Mutational analysis of an antibody Fv modelled against a Chitinophaga pinensis protein

A binder for this site must accommodate a mixed surface, where aliphatic and aromatic side chains lie among charged ones and exposed backbone offers hydrogen bonds. Covering the nonpolar groups releases water, but any polar group buried alongside them needs a new partner. The target is a T9SS type A sorting domain-containing protein from Chitinophaga pinensis, possibly a single domain of it. All structures and binding effects here are model predictions, and experiments might show otherwise.

Target sequence: MGKDAHTMGKNILLYPNPAQSSIRFQFSAQQARMSIFDAVGRQVVPASVIYAGQAIDISQLPTGVYLIQLDINGKKTVKHLLKTAE

Starting Fv: VH: QVQLQESGPGLVKPSETLSLTCTVSGGSISDSIYLWGWIRQPPGKGLEWIGSIHIQGITVYNPSLKSRVTISVDTSKNQFSLKMNSMTAADTAVYYCARIGLGDYDDSGHLIENAFLYWGQGTLVTVSS VL: QSALTQPPSVSGAPGQRVAISCTGSSANIGADTNVHWYQQLPRTAPKLLIYGNSKRASGVPDRFSGSQSGTSASLVITGLQPEDEADYFCQSVDTSKNMAVFGTGTKVTVL

In silico complex, binder last:
Amino acid sequence: MGKDAHTMGKNILLYPNPAQSSIRFQFSAQQARMSIFDAVGRQVVPASVIYAGQAIDISQLPTGVYLIQLDINGKKTVKHLLKTAE
Amino acid sequence: QVQLQESGPGLVKPSETLSLTCTVSGGSISDSIYLWGWIRQPPGKGLEWIGSIHIQGITVYNPSLKSRVTISVDTSKNQFSLKMNSMTAADTAVYYCARIGLGDYDDSGHLIENAFLYWGQGTLVTVSS
Amino acid sequence: QSALTQPPSVSGAPGQRVAISCTGSSANIGADTNVHWYQQLPRTAPKLLIYGNSKRASGVPDRFSGSQSGTSASLVITGLQPEDEADYFCQSVDTSKNMAVFGTGTKVTVL
């Protein structure tokens, strides 16, 4: 049984959150296209392919709230990130 | 096709609280790829961004207004709202609601980031005794 | 001051070229943020015209073009037509204040 985009969207986990220097996503698909936007909607990290469990470096982002879009097989969803200082 | 419509009182007394609602149709307020914003325009003047909200409760406000503004969502009614305390004559303006896509693409496949693509028709709010 | 500076008005005859400047600072346009442009016809809501500095929104004629350099942006209308008479606003993000910022607006008059 294949997973549909709705099921994969509900099973997307972003951790840790809050985060200081790196984050990871857990999802069932082979890969996702990730983009990061700031809280006013400006893209601060261009789209790139990521894999489940991959360490993603956010050390260069200023502290604040970010909106992270994942596109999995054409289905887009957004998770918020609180970036904190060490 | 998404449509936005502002509703609320056209007249507010000085020092009272403005309460406006934006009703979304043809789309869902719960879609996580959008921000929902408020912008105002005093008669004959320019546009001022008030703030925006994401469905997960993340808000950003214009620093000059932040102390008296609250933006919220009501998913059961497919609406988002603006409350602005301590209204004065300087707050007389047309108030617009708008949608910002976090991944909207135009017909040519280009990303439309932090632009206000869909606007309501606006509602005039006059602050007068 | 949280506004981008535009000339209050510009004018041209039908068929002519007009340009509208949008001047910001190192905190907004100069921080390599995108500039968007809106057309506002009388008694209507603004409509997205140009986004991402230079991309035309759907249905916008190619006589409208945008550009950005340094801390400034420009909207150019060639082949000016009577229906282009409107107010035009630029918009960007101020990264130091974490806010959307609009320009002061320019009225285009077609003579």

Numbering is sequential along each chain and follows no antibody scheme. Binder residues are marked heavy or light, and unmarked residues belong to the target. The site comprises strands bearing F37, V65, L67, Q69 and K76 to H80, and a loop running from D38 to Q43. At the start, heavy CDR-H1 and CDR-H2 meet the strands and V40, CDR-H3 reaches across both regions, and the light chain contacts V40 and R42. Each step is compared with the parent sequence, the best design up to that point.

Step 1. The interaction between the target and the variant carrying heavy L35Y, I58L and N114S with light V93Y is predicted to suffer greatly. In the parent, heavy L35 and light V93 rest against V40, heavy N114 against G41 and R42, and heavy I58 against V65 and H80. The variant has no reliable docked position, so its contacts cannot be read. Two tyrosines may crowd V40, although no single mutation can be blamed.

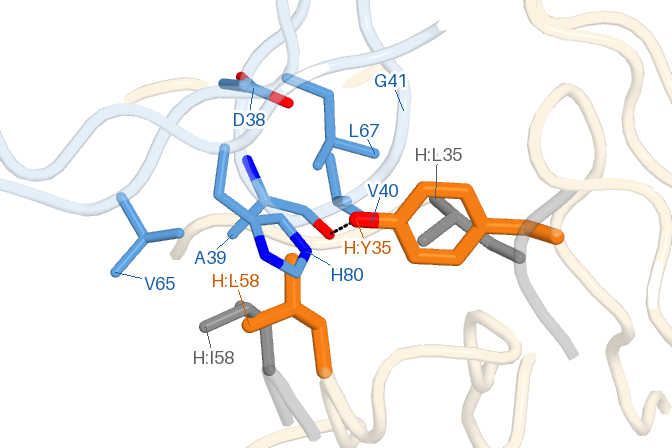
Heavy L35Y and I58L near target V40, V65 and H80, with old side chains in gray, new ones in orange and target residues in blue. Dashes in these pictures mark polar contacts in a single prediction; the description keeps to bonds found in a majority of the models.

Step 2. As far as binding the target goes, heavy Q56F and L102A with light T33I and N98K are predicted to be highly detrimental. Heavy L102 spans F37, G41, L67 and V78 and makes a backbone hydrogen bond to Q69, whereas alanine retains only F37. Heavy F56 trades the glutamine's hydrogen bonds for packing against V78, K79 and H80. Light I33 loses the threonine's contact with R42, and light K98 gains a hydrogen bond to the backbone of T63. The vacated hydrophobic space at heavy 102 is one plausible cost.

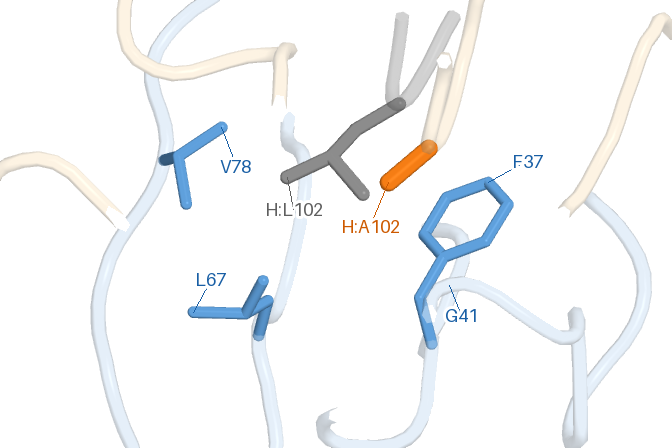
Heavy L102A with target F37, G41, L67 and V78.

Step 3. For heavy V60L with light T95D, the predicted binding outlook is strongly negative. Heavy L60 in CDR-H2 touches A39 and V40 just as the valine does, and light D95 in CDR-L3 exchanges packing against R42 for a salt bridge. These contacts do not explain the loss. The leucine may fit less comfortably, or the ion pair may not repay the cost of removing water from two charges.

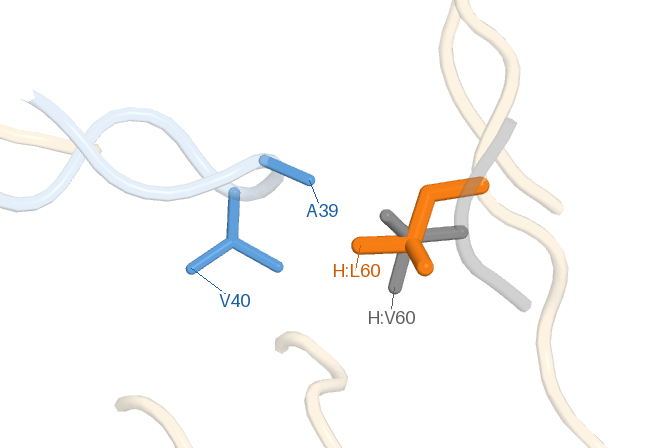
Heavy V60L beside target A39 and V40.

Step 4. With heavy L102I and L111V, both in CDR-H3, the modelled association with the target seems to hold. Heavy I102 keeps F37, L67, V78 and the backbone hydrogen bond to Q69, but leaves G41. Heavy V111 lies against F37, where the leucine only grazes Q43, and heavy Q56 loses its bond to the V78 backbone. Small gains and losses may cancel in this exchange of similar side chains. The parent sequence is retained.

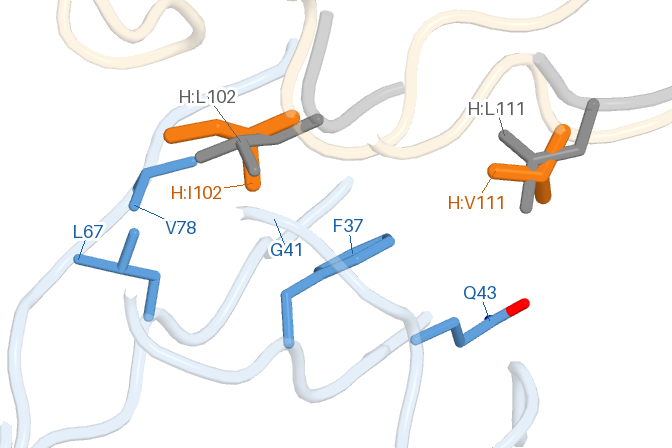
Heavy L102I and L111V with target F37, G41, Q43, L67 and V78.

Step 5. Versus the parent sequence, the heavy L35G and Y105K variant is predicted to be much the weaker binder. It settles into no dependable pose. Glycine removes the CDR-H1 side chain that covers V40, while lysine puts a positive charge where heavy Y105 brushes the like-charged K76. Either could contribute.

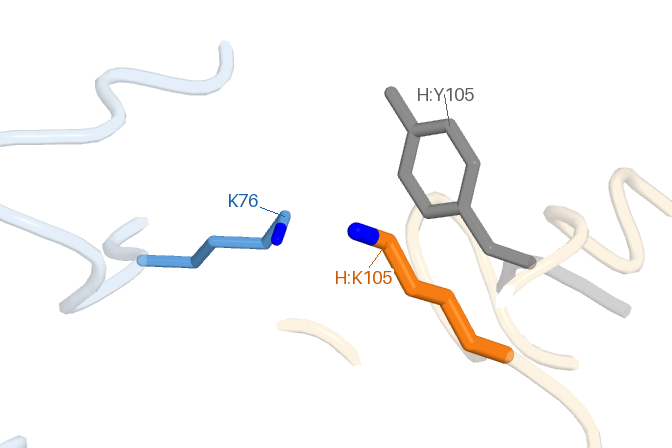
Heavy Y105K near target K76.

Step 6. The interaction between the target and the heavy I58Q and L111F variant is computed to suffer markedly. Heavy Q58 still meets V65 and H80, and heavy F111 reaches F37 in place of the leucine's glancing contact with Q43. No packing loss accounts for the result. An unpaired amide beside V65 may be unfavorable, or the phenyl ring may be too bulky.

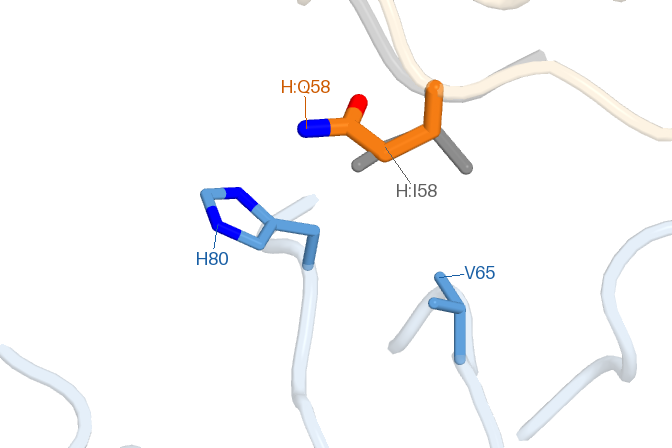
Heavy I58Q against target V65 and H80.

Step 7. As far as binding the target goes, heavy L35N with light N98R is expected to be severely detrimental. Both positions border V40, which heavy L35 packs against and light N98 only skims. The variant cannot be placed with confidence, but an amide and a guanidinium group would be poor covers for a valine. All three replacements of heavy L35 so far accompany a lost pose, always alongside other mutations.

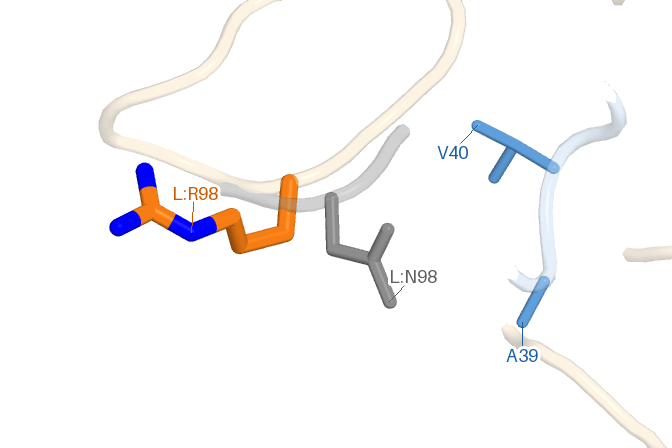
Light N98R near target A39 and V40, with the variant superimposed on the parent's pose.

Step 8. For heavy Q56I and I58V in CDR-H2, the predicted binding outlook is positive. Heavy Q56 hydrogen-bonds to the backbone of V78 and to both the backbone and side chain of H80. Isoleucine gives up these bonds and packs against L67, V78, K79 and H80, while heavy V58 keeps V65 and H80 and adds L67. Elsewhere, heavy S32 loses its hydrogen bond to the V78 backbone and heavy L102 its packing on V78. Shared nonpolar coverage of L67 plausibly outweighs these losses; phenylalanine at heavy 56 does not reach that residue in step 2. Both mutations enter the parent sequence.

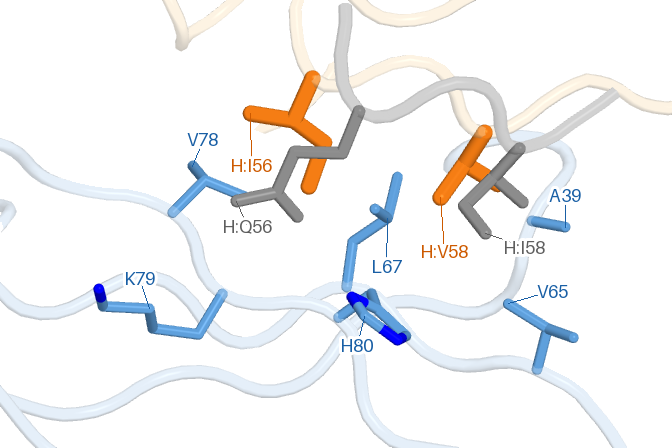
Heavy Q56I and I58V with target V65, L67, V78, K79 and H80.

Step 9. With heavy N114Y and light V93W, the modelled association seems to deteriorate sharply. In the current parent, heavy N114 lies loosely along V40, G41 and R42, and light V93 contacts V40. No credible pose emerges for the variant. Together with step 1, this suggests little room for aromatic rings around the loop, though both steps alter both positions.

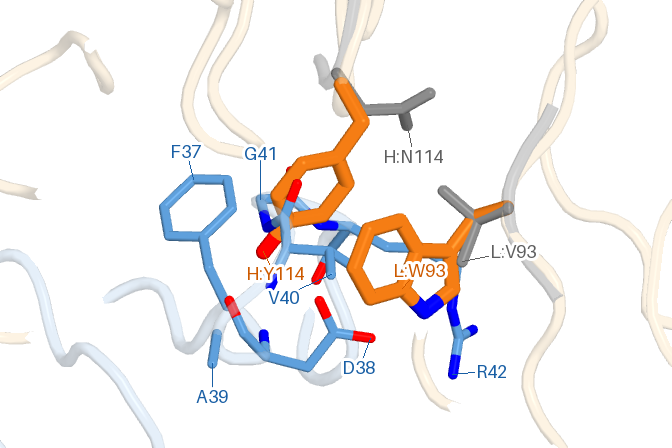
Heavy N114Y and light V93W around target V40, G41 and R42, with the variant superimposed on the parent's pose.

Step 10. Versus the parent sequence, the variant with heavy G103I and light T95E is predicted to be a far weaker binder. Heavy G103 sits at the edge of F37, Q69 and K76, and isoleucine there packs against K76. Light E95 keeps the contact with R42 and adds a salt bridge. However, heavy I56 loses packing with V78, heavy L111 with Q43 and heavy E113 with R42. Replacing a flexible glycine may displace CDR-H3, and as in step 3, pairing a charge with R42 does not rescue the variant.

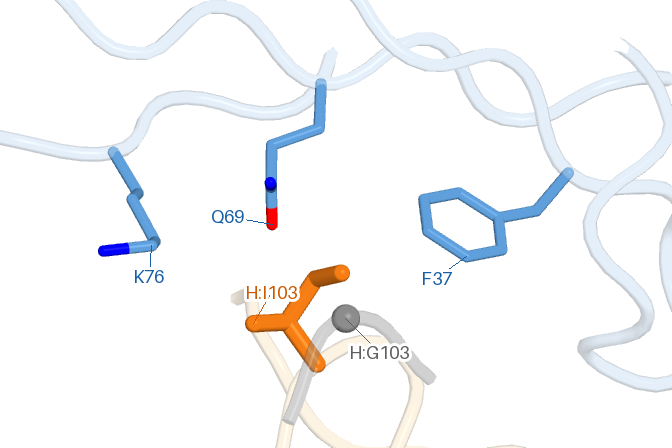
Heavy G103I with target F37, Q69 and K76.

Step 11. The interaction between the target and the variant with heavy Y105W and E113Y and light T95W and M99N is predicted to suffer greatly. In the parent, heavy E113 lies against R42 and Q43 and hydrogen-bonds to the Q43 backbone, and light T95 also contacts R42. Heavy Y105 and light M99 make only marginal contact. The variant's placement is too uncertain to interpret, although two large rings near R42 could obstruct docking.

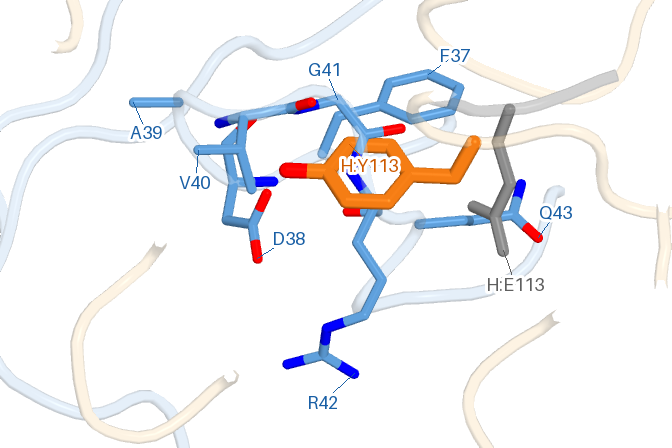
Heavy E113Y near target R42 and Q43, with the variant superimposed on the parent's pose.

Step 12. As far as binding the target goes, heavy S32N, S52A, L102K and L111F are computed to be very detrimental. Again no trustworthy pose results. In the parent, heavy S32 touches V78, heavy L111 touches F37 and Q43, and heavy S52 has no persistent contact. Lysine at heavy 102 would place a charge where leucine covers F37, G41 and L67, a likely penalty that this combination does not isolate.

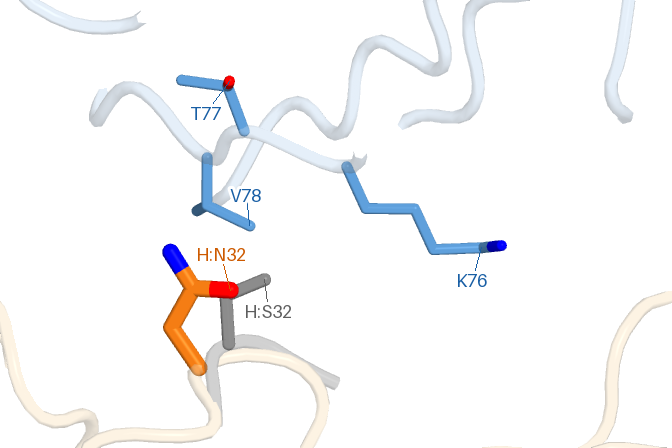
Heavy S32N near target K76, T77 and V78, with the variant superimposed on the parent's pose.

Step 13. For heavy D107S with light N98L, the predicted binding outlook is favorable. Light L98 in CDR-L3 packs against D38 and V40, where the asparagine scarcely reaches V40. Neither residue at heavy 107 contacts the target consistently. Fuller nonpolar enclosure of V40 is the simplest interpretation, though removal of the aspartate's charge may also matter. Both mutations are carried forward.

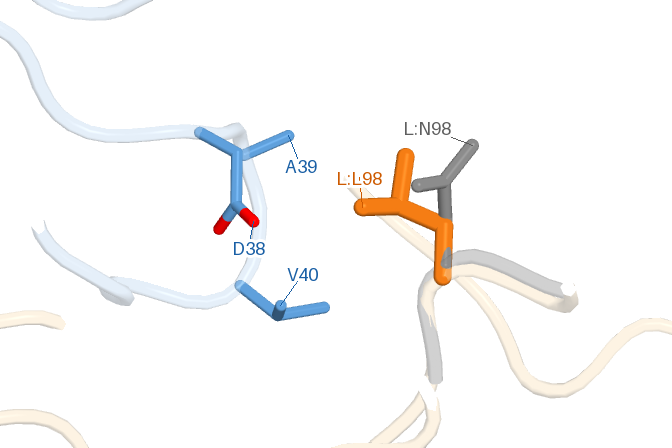
Light N98L against target D38, A39 and V40.

Step 14. With heavy I55V and I112L and light K55R and S96R, the modelled association seems to improve. None of these CDR positions makes lasting contact with the target before or after mutation. The one gain is that light V93 again packs against R42. A subtle adjustment of the binder's loops is possible, but the contacts leave the cause unresolved. All four mutations join the parent sequence.

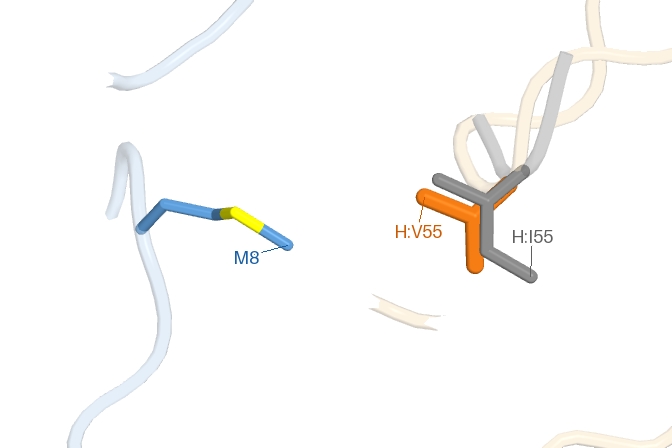
Heavy I55V, shown with target M8.

Step 15. Versus the parent sequence, the variant with heavy I33M, L102I and Y105N and light L98Y is expected to bind much more weakly. Light Y98 keeps D38 but loses V40, and heavy I102 keeps F37 and G41 but loses L67. Heavy W49 also leaves V40, heavy L111 leaves F37, and heavy S32 loses a hydrogen bond to the K76 backbone. In return, heavy M33 adds Q69, heavy N105 packs against A47, and heavy N114 contacts R42 and bonds to the V40 backbone. Reduced hydrophobic coverage probably outweighs these gains. Heavy L102I is tolerated in step 4, so its effect may depend on context.

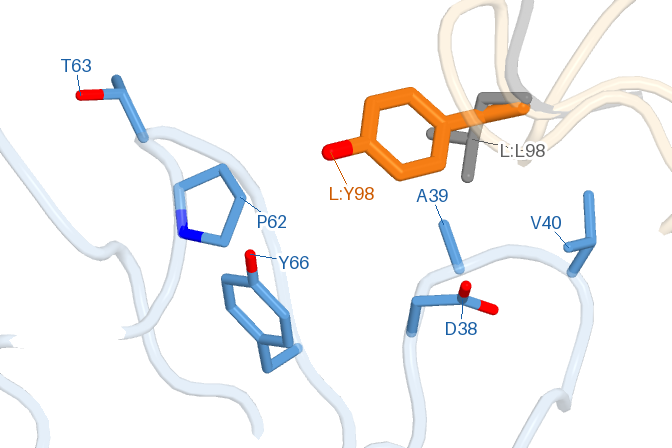
Light L98Y with target D38, A39, V40, P62, T63 and Y66.

The best design overall comes from step 14. It carries heavy I55V, Q56I, I58V, D107S and I112L and light K55R, S96R and N98L. It has a confidently modelled interface and is predicted to bind far better than the starting Fv.

Final Fv: VH: QVQLQESGPGLVKPSETLSLTCTVSGGSISDSIYLWGWIRQPPGKGLEWIGSIHVIGVTVYNPSLKSRVTISVDTSKNQFSLKMNSMTAADTAVYYCARIGLGDYDSSGHLLENAFLYWGQGTLVTVSS VL: QSALTQPPSVSGAPGQRVAISCTGSSANIGADTNVHWYQQLPRTAPKLLIYGNSRRASGVPDRFSGSQSGTSASLVITGLQPEDEADYFCQSVDTRKLMAVFGTGTKVTVL

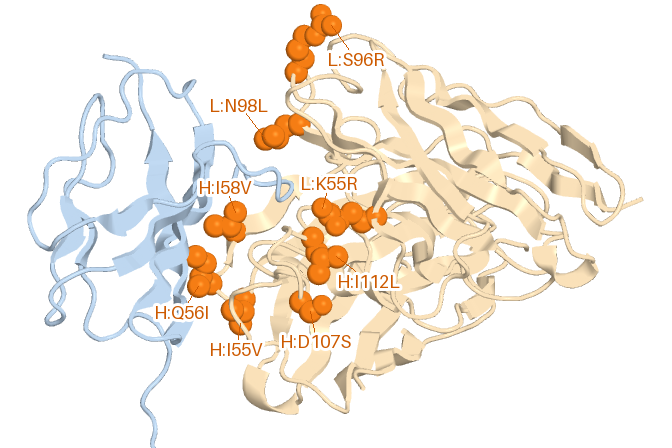
The final complex, with the target in pale blue, the binder in pale orange and side chains that differ from the start as orange spheres.

For this target, the predictions favor close, mainly aliphatic coverage of two regions. On the strands, heavy I56 and V58 join heavy H54 over the patch formed by V65, L67, V78 and H80, while heavy L102 links L67 to F37 and heavy L111 also covers F37. On the loop, V40 is enclosed by heavy L35, W49 and V60 and light V93 and L98. Hydrogen bonds sit at the margins, from heavy S32 to the K76 backbone and from heavy E113 to the Q43 backbone, and light T95 rests against R42.

The predictions disfavor replacing heavy L35, shortening or charging heavy 102, putting an amide at heavy 58, enlarging heavy V60 or G103, and adding aromatic bulk around V40 and R42. Acidic residues at light 95 also appear only in variants predicted to bind more weakly, despite their salt bridges. Because every step combines mutations, these preferences for individual positions remain inferences.